# Mutating a nanobody against a response regulator receiver protein

Our starting design is a 118-residue nanobody facing a response regulator receiver protein from Pseudanabaena sp. PCC 7367. All structures and binding outcomes here come from computer prediction, not from an assay.

Target: MINLPTLWKEECMTKKILIAEDKPDSLRLFRDILNGIGYLDLIEIDNGQAVFDQARQHKPDFIIMDIQLPGISGIDAIQQIKQDENLKNIPILATSAFCMEHDLKLIKNSGCDDFIAKPFNVADFIQVIKKWLEQDC

Starting design: EVQLQESGGGLVQAGGSLRLSCAASGSDISLSRMGWYRQAPGKQREVVAVIGTIGSALYVDSVKGRFTISRDNAKNTVYLQMNSLKPEDTAVYYCNVVLRRYGRREEWGKGTLVTVSS

Co-folded model of the target and the binder:
């Protein structure tokens, strides 16, 4: 009998994930976790100015966005994506160390679909990824 | 179409506790971020706490350590446990949900009044 986790991994391995994160250690962590659960098609970006164009070019199925990117904030990048008729339906998971009440208001107003606060544990991150990406598998 | 119904408000003495509930009907909220807001007399509505789809929570500084937001997706309900209440917490409390289906439209409950007496 085919193991169900193995079967869904193969179907979901075609999912394309854009990761916007400027800290190398955090980006490596995201990559390692996602690869470990079978998501191999990753677009890795370290600055906010490239996020919109890369999303338009690659049409990812999911976006992980650190809202504290250098250049353009992650909130601005989310707003650009939301305003595009072809990209607005891509689910966006926001991440950040939300240490200020101002950041809470920005998350609320950004239109991101979900969020996870840093630091987060690996199991919680996997749970949120599977919740968003397995709904279509 | 989703409807949100808050309950659990009332009059409580300072230092006391209340648990607010927000039951959703008409749509499954398991893939929706949710929040609690409050509006004190003469003031604008302000965010109190938000919760992601798996329970990750953020709070405004004035309630950290006293309030806990939680969700039970099986019951389609979000909660706000309010402990060590202060007169400054007196407000109408609203829950909201962000729905992707209609372009990330926010839907709001009718509100529940919390009065904290000194």
């Amino acid at each position: 009998m085919i193991n169900l986790p193995t079967l869904w991994k193969e179907e979901c391995m075609t999912k394309k994930i854009l990761i916007a994160e400027d800290k190398p250690d955090s980006l490596r962590l995201f990559r390692d976790i996602l690869n470990g659960i079978g998501y191999l098609d990753l677009i890795e970006i370290d600055n906010g100015q490239a996020v919109f164009d890369q999303a338009r070019q690659h049409k990812p199925d999911f976006i992980i966005m650190d809202i504290q990117l250098p250049g353009i904030s992650g909130i601005d990048a989310i707003q650009q994506i939301k305003q595009d008729e072809n990209l607005k339906n891509i689910p966006i998971l926001a991440t950040s160390a939300f240490c200020m009440e101002h950041d809470l208001k920005l998350i609320k107003n950004s239109g991101c679909d979900d969020f996870i606060a840093k630091p987060f544990n690996v199991a919680d991150f996997i749970q949120v990824i599977k919740k968003w990406l397995e709904q279509d598998c | 179409e989703v409807q949100l119904q808050e309950s659990g408000g009332g009059l409580v003495q300072a230092g006391g506790s209340l648990r607010l509930s927000c039951a959703a009907s008409g749509s499954d909220i398991s893939l929706s971020r949710m929040g609690w807001y409050r509006q004190a007399p003469g003031k604008q509505r302000e965010v109190v706490a938000v919760i992601g789809t798996i329970g990750s929570a953020l709070y405004v500084d004035s309630v950290k350590g006293r309030f806990t937001i939680s969700r039970d997706n099986a019951k389609n309900t979000v909660y706000l446990q309010m402990n060590s209440l202060k007169p400054e917490d007196t407000a109408v409390y609203y829950c909201n949900v962000v729905l992707r289906r209609y372009g990330r439209r926010e839907e709001w409950g009718k509100g529940t009044l919390v009065t904290v007496s000194s």

Residues are numbered sequentially along each chain, not by an antibody scheme. The binder's CDR2 lies across the target's D114–A117 strand and neighbouring helices, while arginines from CDR1 and CDR3 reach the target's backbone. Each candidate is built on, and compared with, the best design so far: the baseline.

## E106W

Problem: Binder E106, in CDR3, has no lasting target contact. Would the E106W candidate be predicted to bind less well than the baseline?

Solution: Yes, less well, and it finds no reliable pose. The old contacts don't explain why.

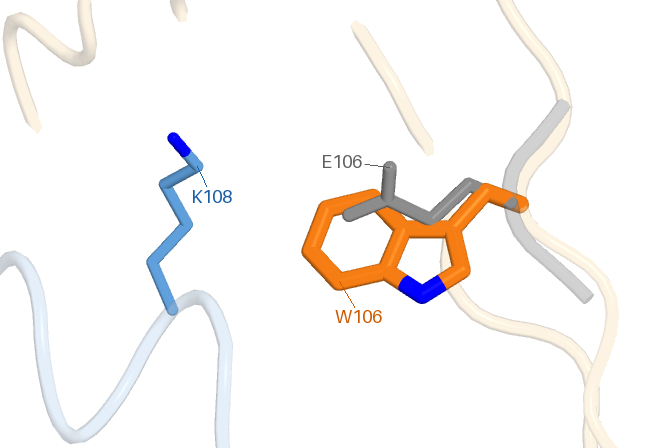
E106W near target K108, with the old side chain gray, the new one orange and target residues blue. Only one of the repeated predictions is pictured each time, with dashes for its possible hydrogen bonds; only those that persist from model to model count as bonds in the text.

## R33D and R100I

Problem: R33, in CDR1, hydrogen-bonds to the backbone of target I107, K108 and C112. R100, in CDR3, forms a salt bridge with target D113. Is predicted binding lost with R33D and R100I?

Solution: Yes, it declines, and the pose is uncertain. Neither replacement can donate arginine's side-chain hydrogen bonds, which may contribute.

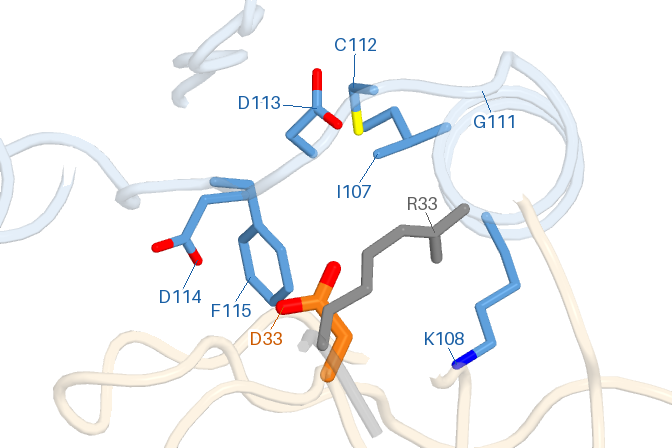
R33D beside target I107, K108 and G111–F115.

## G52S and R104G

Problem: G52, in CDR2, grazes target D114 and F115. R104, in CDR3, pairs with target D113 and bonds to nearby backbone. Do G52S and R104G improve predicted binding?

Solution: Yes, and this becomes the baseline. S52 packs against target F115, while G104 makes no lasting contact. Serine may fill a small gap, but we cannot separate the two mutations.

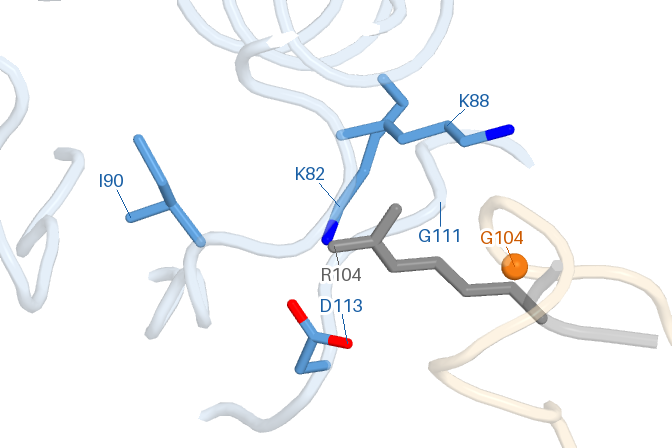
R104G beside target K82, K88, I90, G111 and D113.

## R33K, V50I, S52K and I54G

Problem: R33 bonds to the target's backbone, V50 and S52 touch target F115, and I54 rests on target D124, Q127 and V128. Is the R33K, V50I, S52K, I54G candidate expected to bind worse?

Solution: Yes, far worse, with no dependable pose. Lysine may crowd position 52, and glycine removes the side chain that packed at 54.

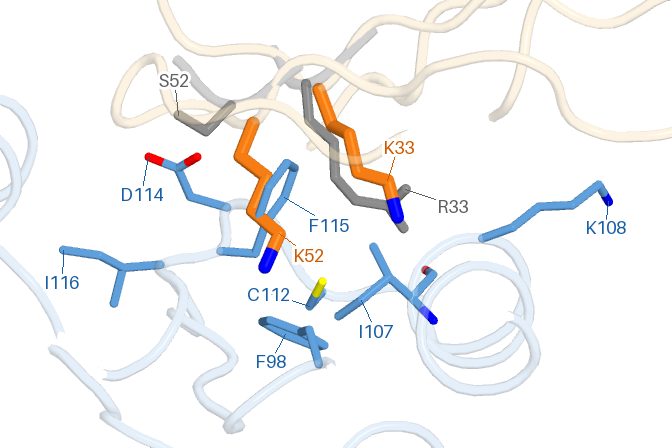
R33K and S52K laid onto the earlier pose, near target I107, C112 and F115.

## E106D

Problem: In this baseline, E106 forms a salt bridge with target K108. Would E106D likely compromise the binder's hold?

Solution: Yes, the predicted hold weakens. D106 loses the contact, probably because aspartate, though equally charged, is one carbon shorter.

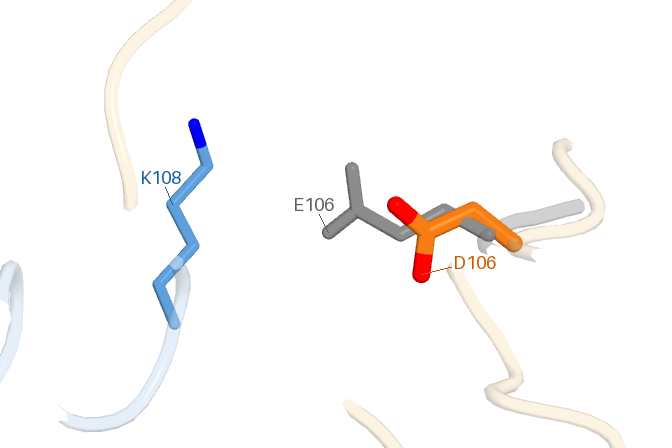
E106D near target K108.

## T53S, I54S, L58K and E106D

Problem: T53 hydrogen-bonds to target D114, I54 lies against target V128, L58 packs against target F98, L104 and F115, and E106 pairs with target K108. Would T53S, I54S, L58K and E106D give weaker predicted binding?

Solution: Yes, much weaker, and the pose is unresolved. A charge in the hydrophobic patch is one plausible cause, and E106D is already unfavorable alone.

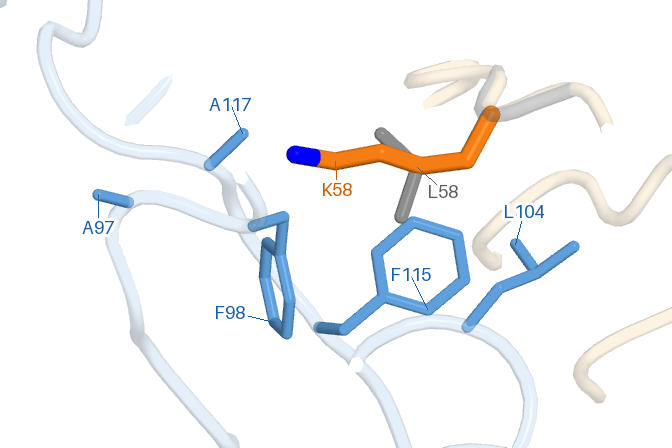
L58K laid onto the earlier pose, near target F98, L104 and F115.

## L31F, S56E, L58W and G104N

Problem: L31, in CDR1, touches target K131, W132 and Q135. S56 brushes target F115, L58 packs against it, and G104 has no steady partner. Is predicted binding lost with L31F, S56E, L58W and G104N?

Solution: Yes, it falls steeply, leaving no trustworthy pose. The large rings may not fit where the leucines sit.

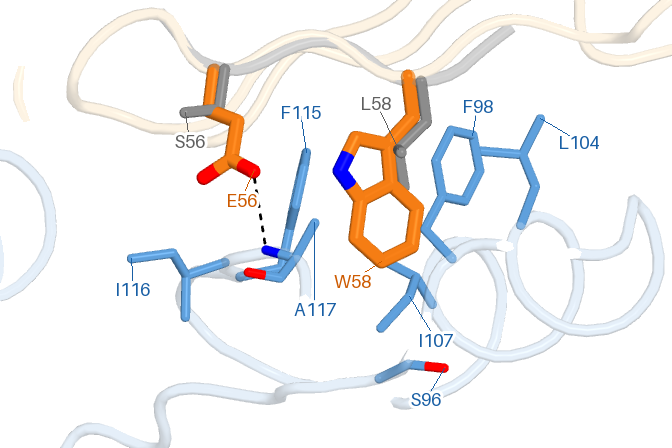
L58W and S56E near target F98, L104 and F115–A117.

## I54F and R100H

Problem: I54 contacts the target helix carrying V128. R100 bonds to the backbone of target N89 and lies against target P91, D113 and W132. Do I54F and R100H improve predicted binding?

Solution: No, they make it far worse, and the placement is uncertain. Rigid rings may suit these sites poorly, though either mutation could be responsible.

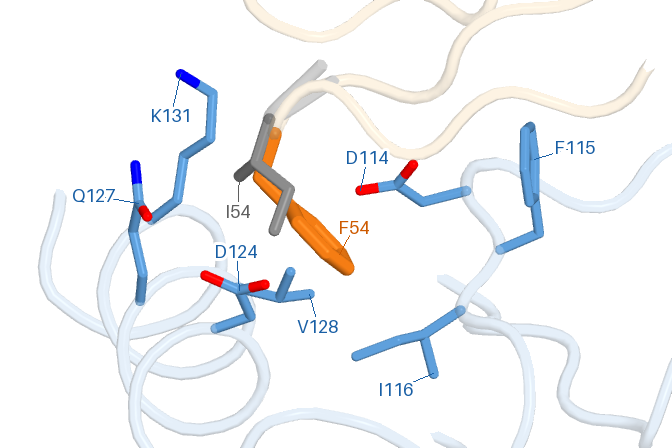
I54F laid onto the earlier pose, near target D124, Q127 and V128.

## S52D and L58H

Problem: S52 and L58 both pack against target F115. Is the S52D, L58H candidate expected to bind worse?

Solution: Yes, much worse, without a settled pose. Charged or more polar groups are probably costly to bury against this phenylalanine.

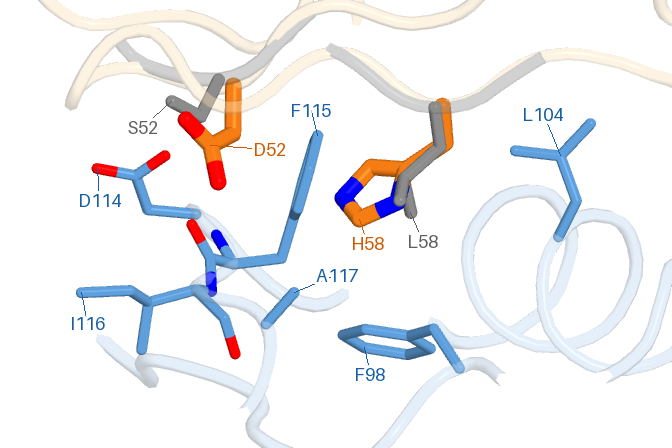
L58H and S52D laid onto the earlier pose, near target F98, L104 and F115.

## G103Y

Problem: G103, in CDR3, only skims target K82. Would G103Y likely compromise the hold?

Solution: Yes, severely in the prediction, and no reliable pose emerges. So light a contact explains little, but the loop may need glycine's small size or flexibility.

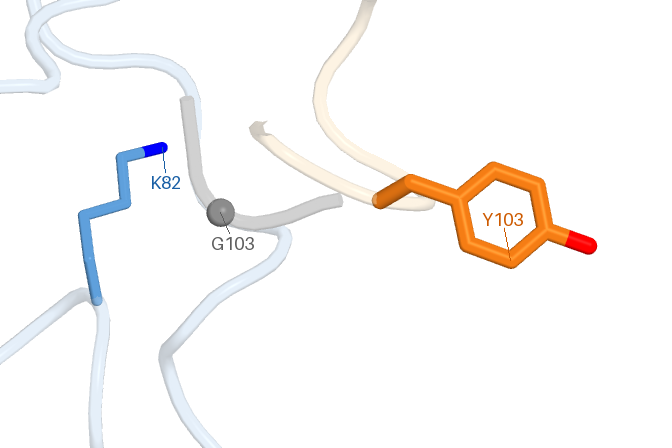
G103Y laid onto the earlier pose, near target K82.

## T53Y, S56A, G103R and E106Y

Problem: T53 bonds to target D114 through both backbone and side chain. S56 and G103 graze the target, and E106 pairs with target K108. Would the T53Y, S56A, G103R, E106Y candidate be predicted to bind less well?

Solution: Yes, far less well, with its pose in doubt. Losing threonine's short hydroxyl, the glycine or the salt bridge could each matter.

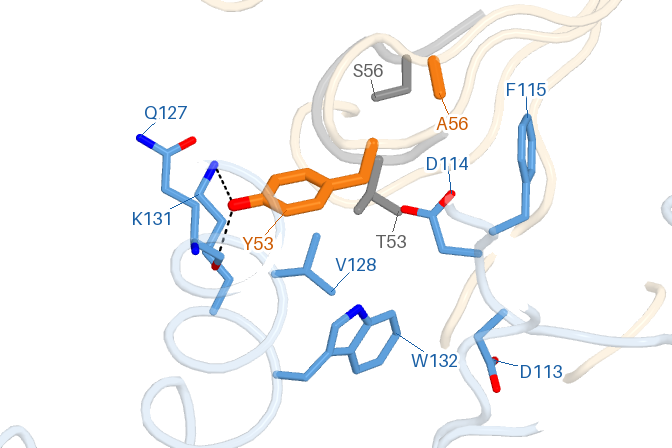
T53Y and S56A near target D114, F115 and K131.

## V50A and R100Y

Problem: V50, in CDR2, touches target L104 and F115, and R100 bonds to the backbone of target N89. Is predicted binding lost with V50A and R100Y?

Solution: Yes, it declines. A50 reaches only F115, and Y100 keeps arginine's packing but drops its hydrogen bond. These losses may outweigh a new contact between binder T53 and target W132.

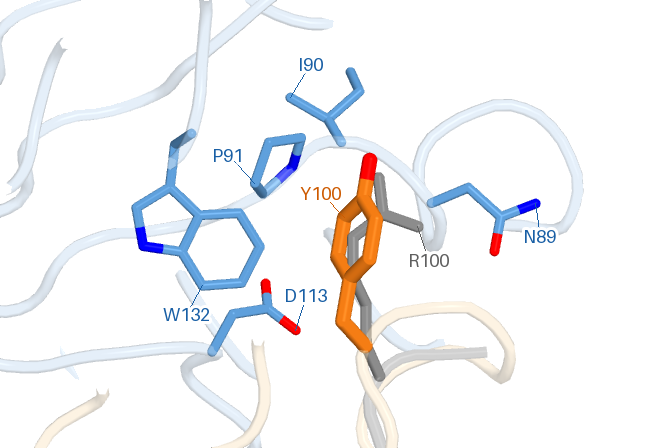
R100Y beside target N89, P91, D113 and W132.

## R33L

Problem: R33 bonds to the backbone of target I107 and C112 and lies against target C112, D113 and F115. Does R33L improve predicted binding?

Solution: Yes, and it becomes the baseline. L33 packs along target C112–F115, although binder V50 loses touch with target L104. Nonpolar packing apparently serves better here than a partly buried charge, despite the lost hydrogen bonds.

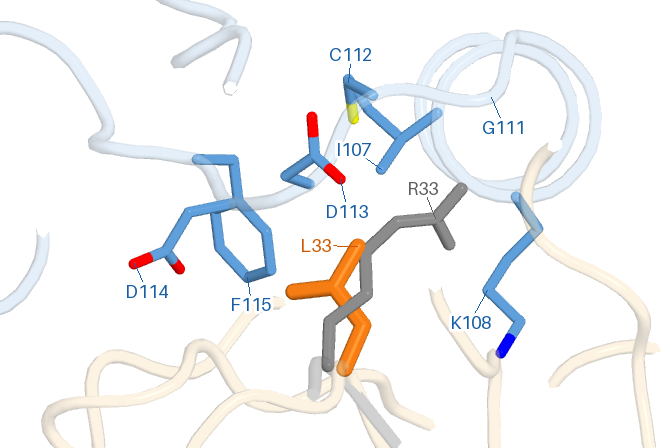
R33L beside target I107, K108 and G111–F115.

## Y102G and G104R

Problem: Neither Y102 nor G104 has a steady target partner. Is the Y102G, G104R candidate expected to bind worse?

Solution: No, better, so we keep both mutations. R104 now bonds to the backbone of target G111, and binder V50 regains target L104, while G102 has no lasting contact. Since candidates both removing and restoring R104 fare better, its value may depend on its neighbours.

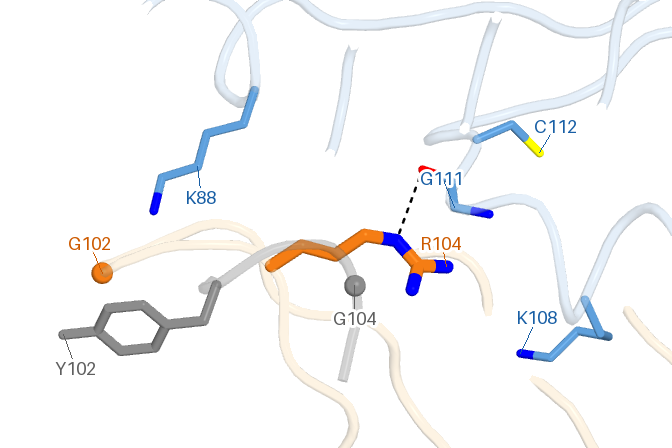
G104R and Y102G near target K88, K108, G111 and C112.

## L58Y

Problem: L58 sits against target F98, L104 and F115. Would L58Y likely compromise the hold?

Solution: Yes, the predicted hold is far weaker. Y58 gains a bond to the backbone of target A117 but leaves F98. Binder V60 and D61 lose target E101, and binder R104 switches from target G111 to K108. The larger ring seems to shift the interface.

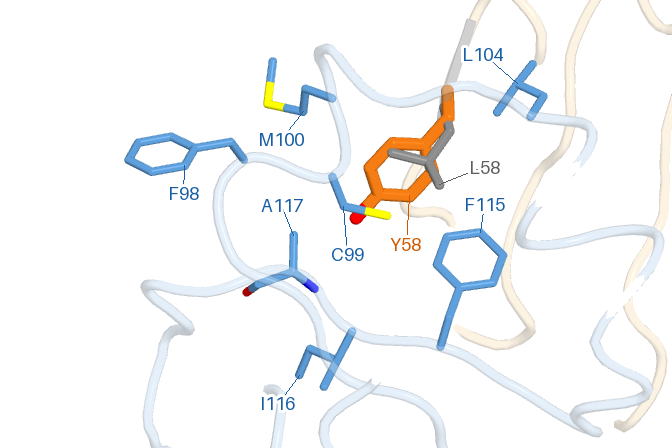
L58Y beside target F98, L104, F115 and A117.

## L33Y, S52G, R100N and R105Y

Problem: L33 and S52 pack against target F115, R100 pairs with target D113, and R105 has no steady contact. Would L33Y, S52G, R100N and R105Y give weaker predicted binding?

Solution: Yes, much weaker. Y33 bonds to the backbone of target I107 and K108, and N100 to that of target C112, but the salt bridge goes. G52 only grazes F115, and Y105 finds no partner. Altered packing around F115 may be the cost.

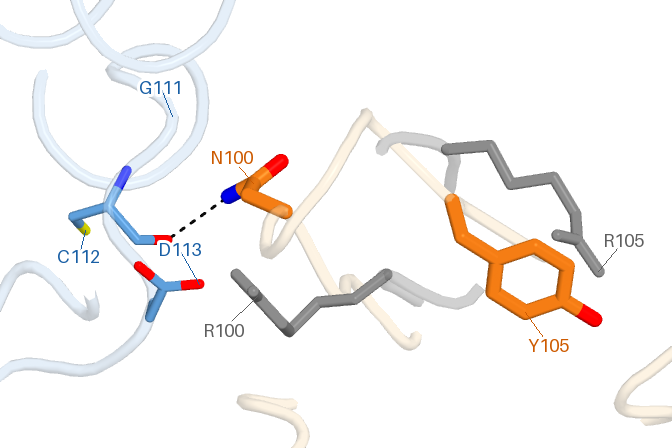
R100N and R105Y near target G111–D113, with the old binder laid onto the new pose.

## I29V, G35L, L99S and R100N

Problem: I29 and G35 in CDR1 and L99 in CDR3 have no steady target contacts. R100 pairs with target D113 but lies near the like-charged target K82. Is predicted binding lost with I29V, G35L, L99S and R100N?

Solution: No, it's gained, and all four carry forward. L35 and binder V98 pack against target K108, and binder Y37 hydrogen-bonds to it. N100 bonds to the backbone of target C112, binder R104 leaves target G111, and V29 and S99 remain without partners. Enclosing the lysine may help, but no mutation is tested alone.

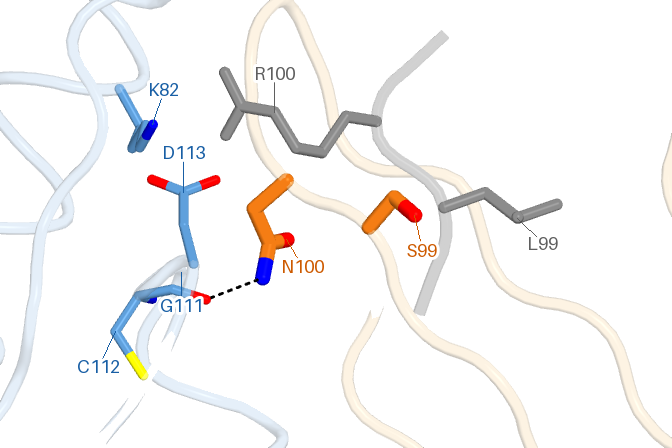
R100N and L99S near target K82 and G111–D113, with the old binder laid onto the new pose.

## L33R, I54S, S99R and G102Y

Problem: L33 packs against target D113 and F115, and I54 against target V128. S99 has no steady partner, while G102 shares a backbone hydrogen bond with target K88. Do L33R, I54S, S99R and G102Y improve predicted binding?

Solution: No, they make it far worse, with no reliable pose. Giving up two hydrophobic side chains is a plausible cause, and tyrosine may also disturb CDR3.

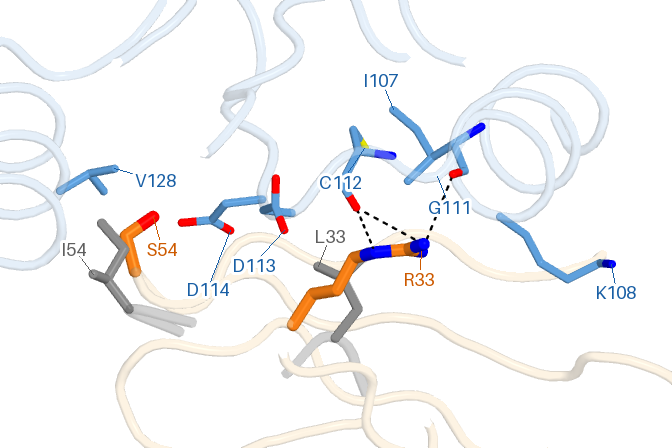
L33R and I54S near target I107, D113 and V128.

## What this target wants

The best design is the I29V, G35L, L99S, R100N candidate, which also inherits G52S, R33L and Y102G. It is predicted to bind far better than the start, with a confidently modelled interface.

Final design: EVQLQESGGGLVQAGGSLRLSCAASGSDVSLSLMLWYRQAPGKQREVVAVISTIGSALYVDSVKGRFTISRDNAKNTVYLQMNSLKPEDTAVYYCNVVSNRGGRREEWGKGTLVTVSS

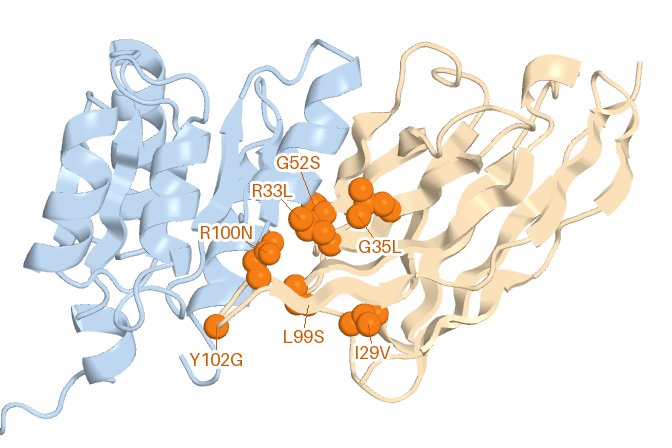
The final complex, with the target pale blue, the binder pale orange and side chains that differ from the start as orange spheres.

The predictions favor medium-sized aliphatic side chains on the target's F98, L104 and F115 patch, supplied by binder L33, V50 and L58, with a small S52 alongside. Binder T53 offers target D114 hydrogen bonds, and L31 and I54 cover the helix carrying target V128 and W132. Around target K108, the favored design places nonpolar L35 and V98, hydrogen-bonding Y37 and N96, and the long acidic E106. In CDR3, N100, R101 and G102 bond to the target's backbone.

The predictions argue against tyrosine at binder positions 58 and 103, and against aspartate or tryptophan at 106. Less certainly, since those mutations come in groups, they disfavor charges at 52 and 58 and replacing I54. An extra hydrogen bond is no guarantee of better predicted binding when it comes at the expense of packing.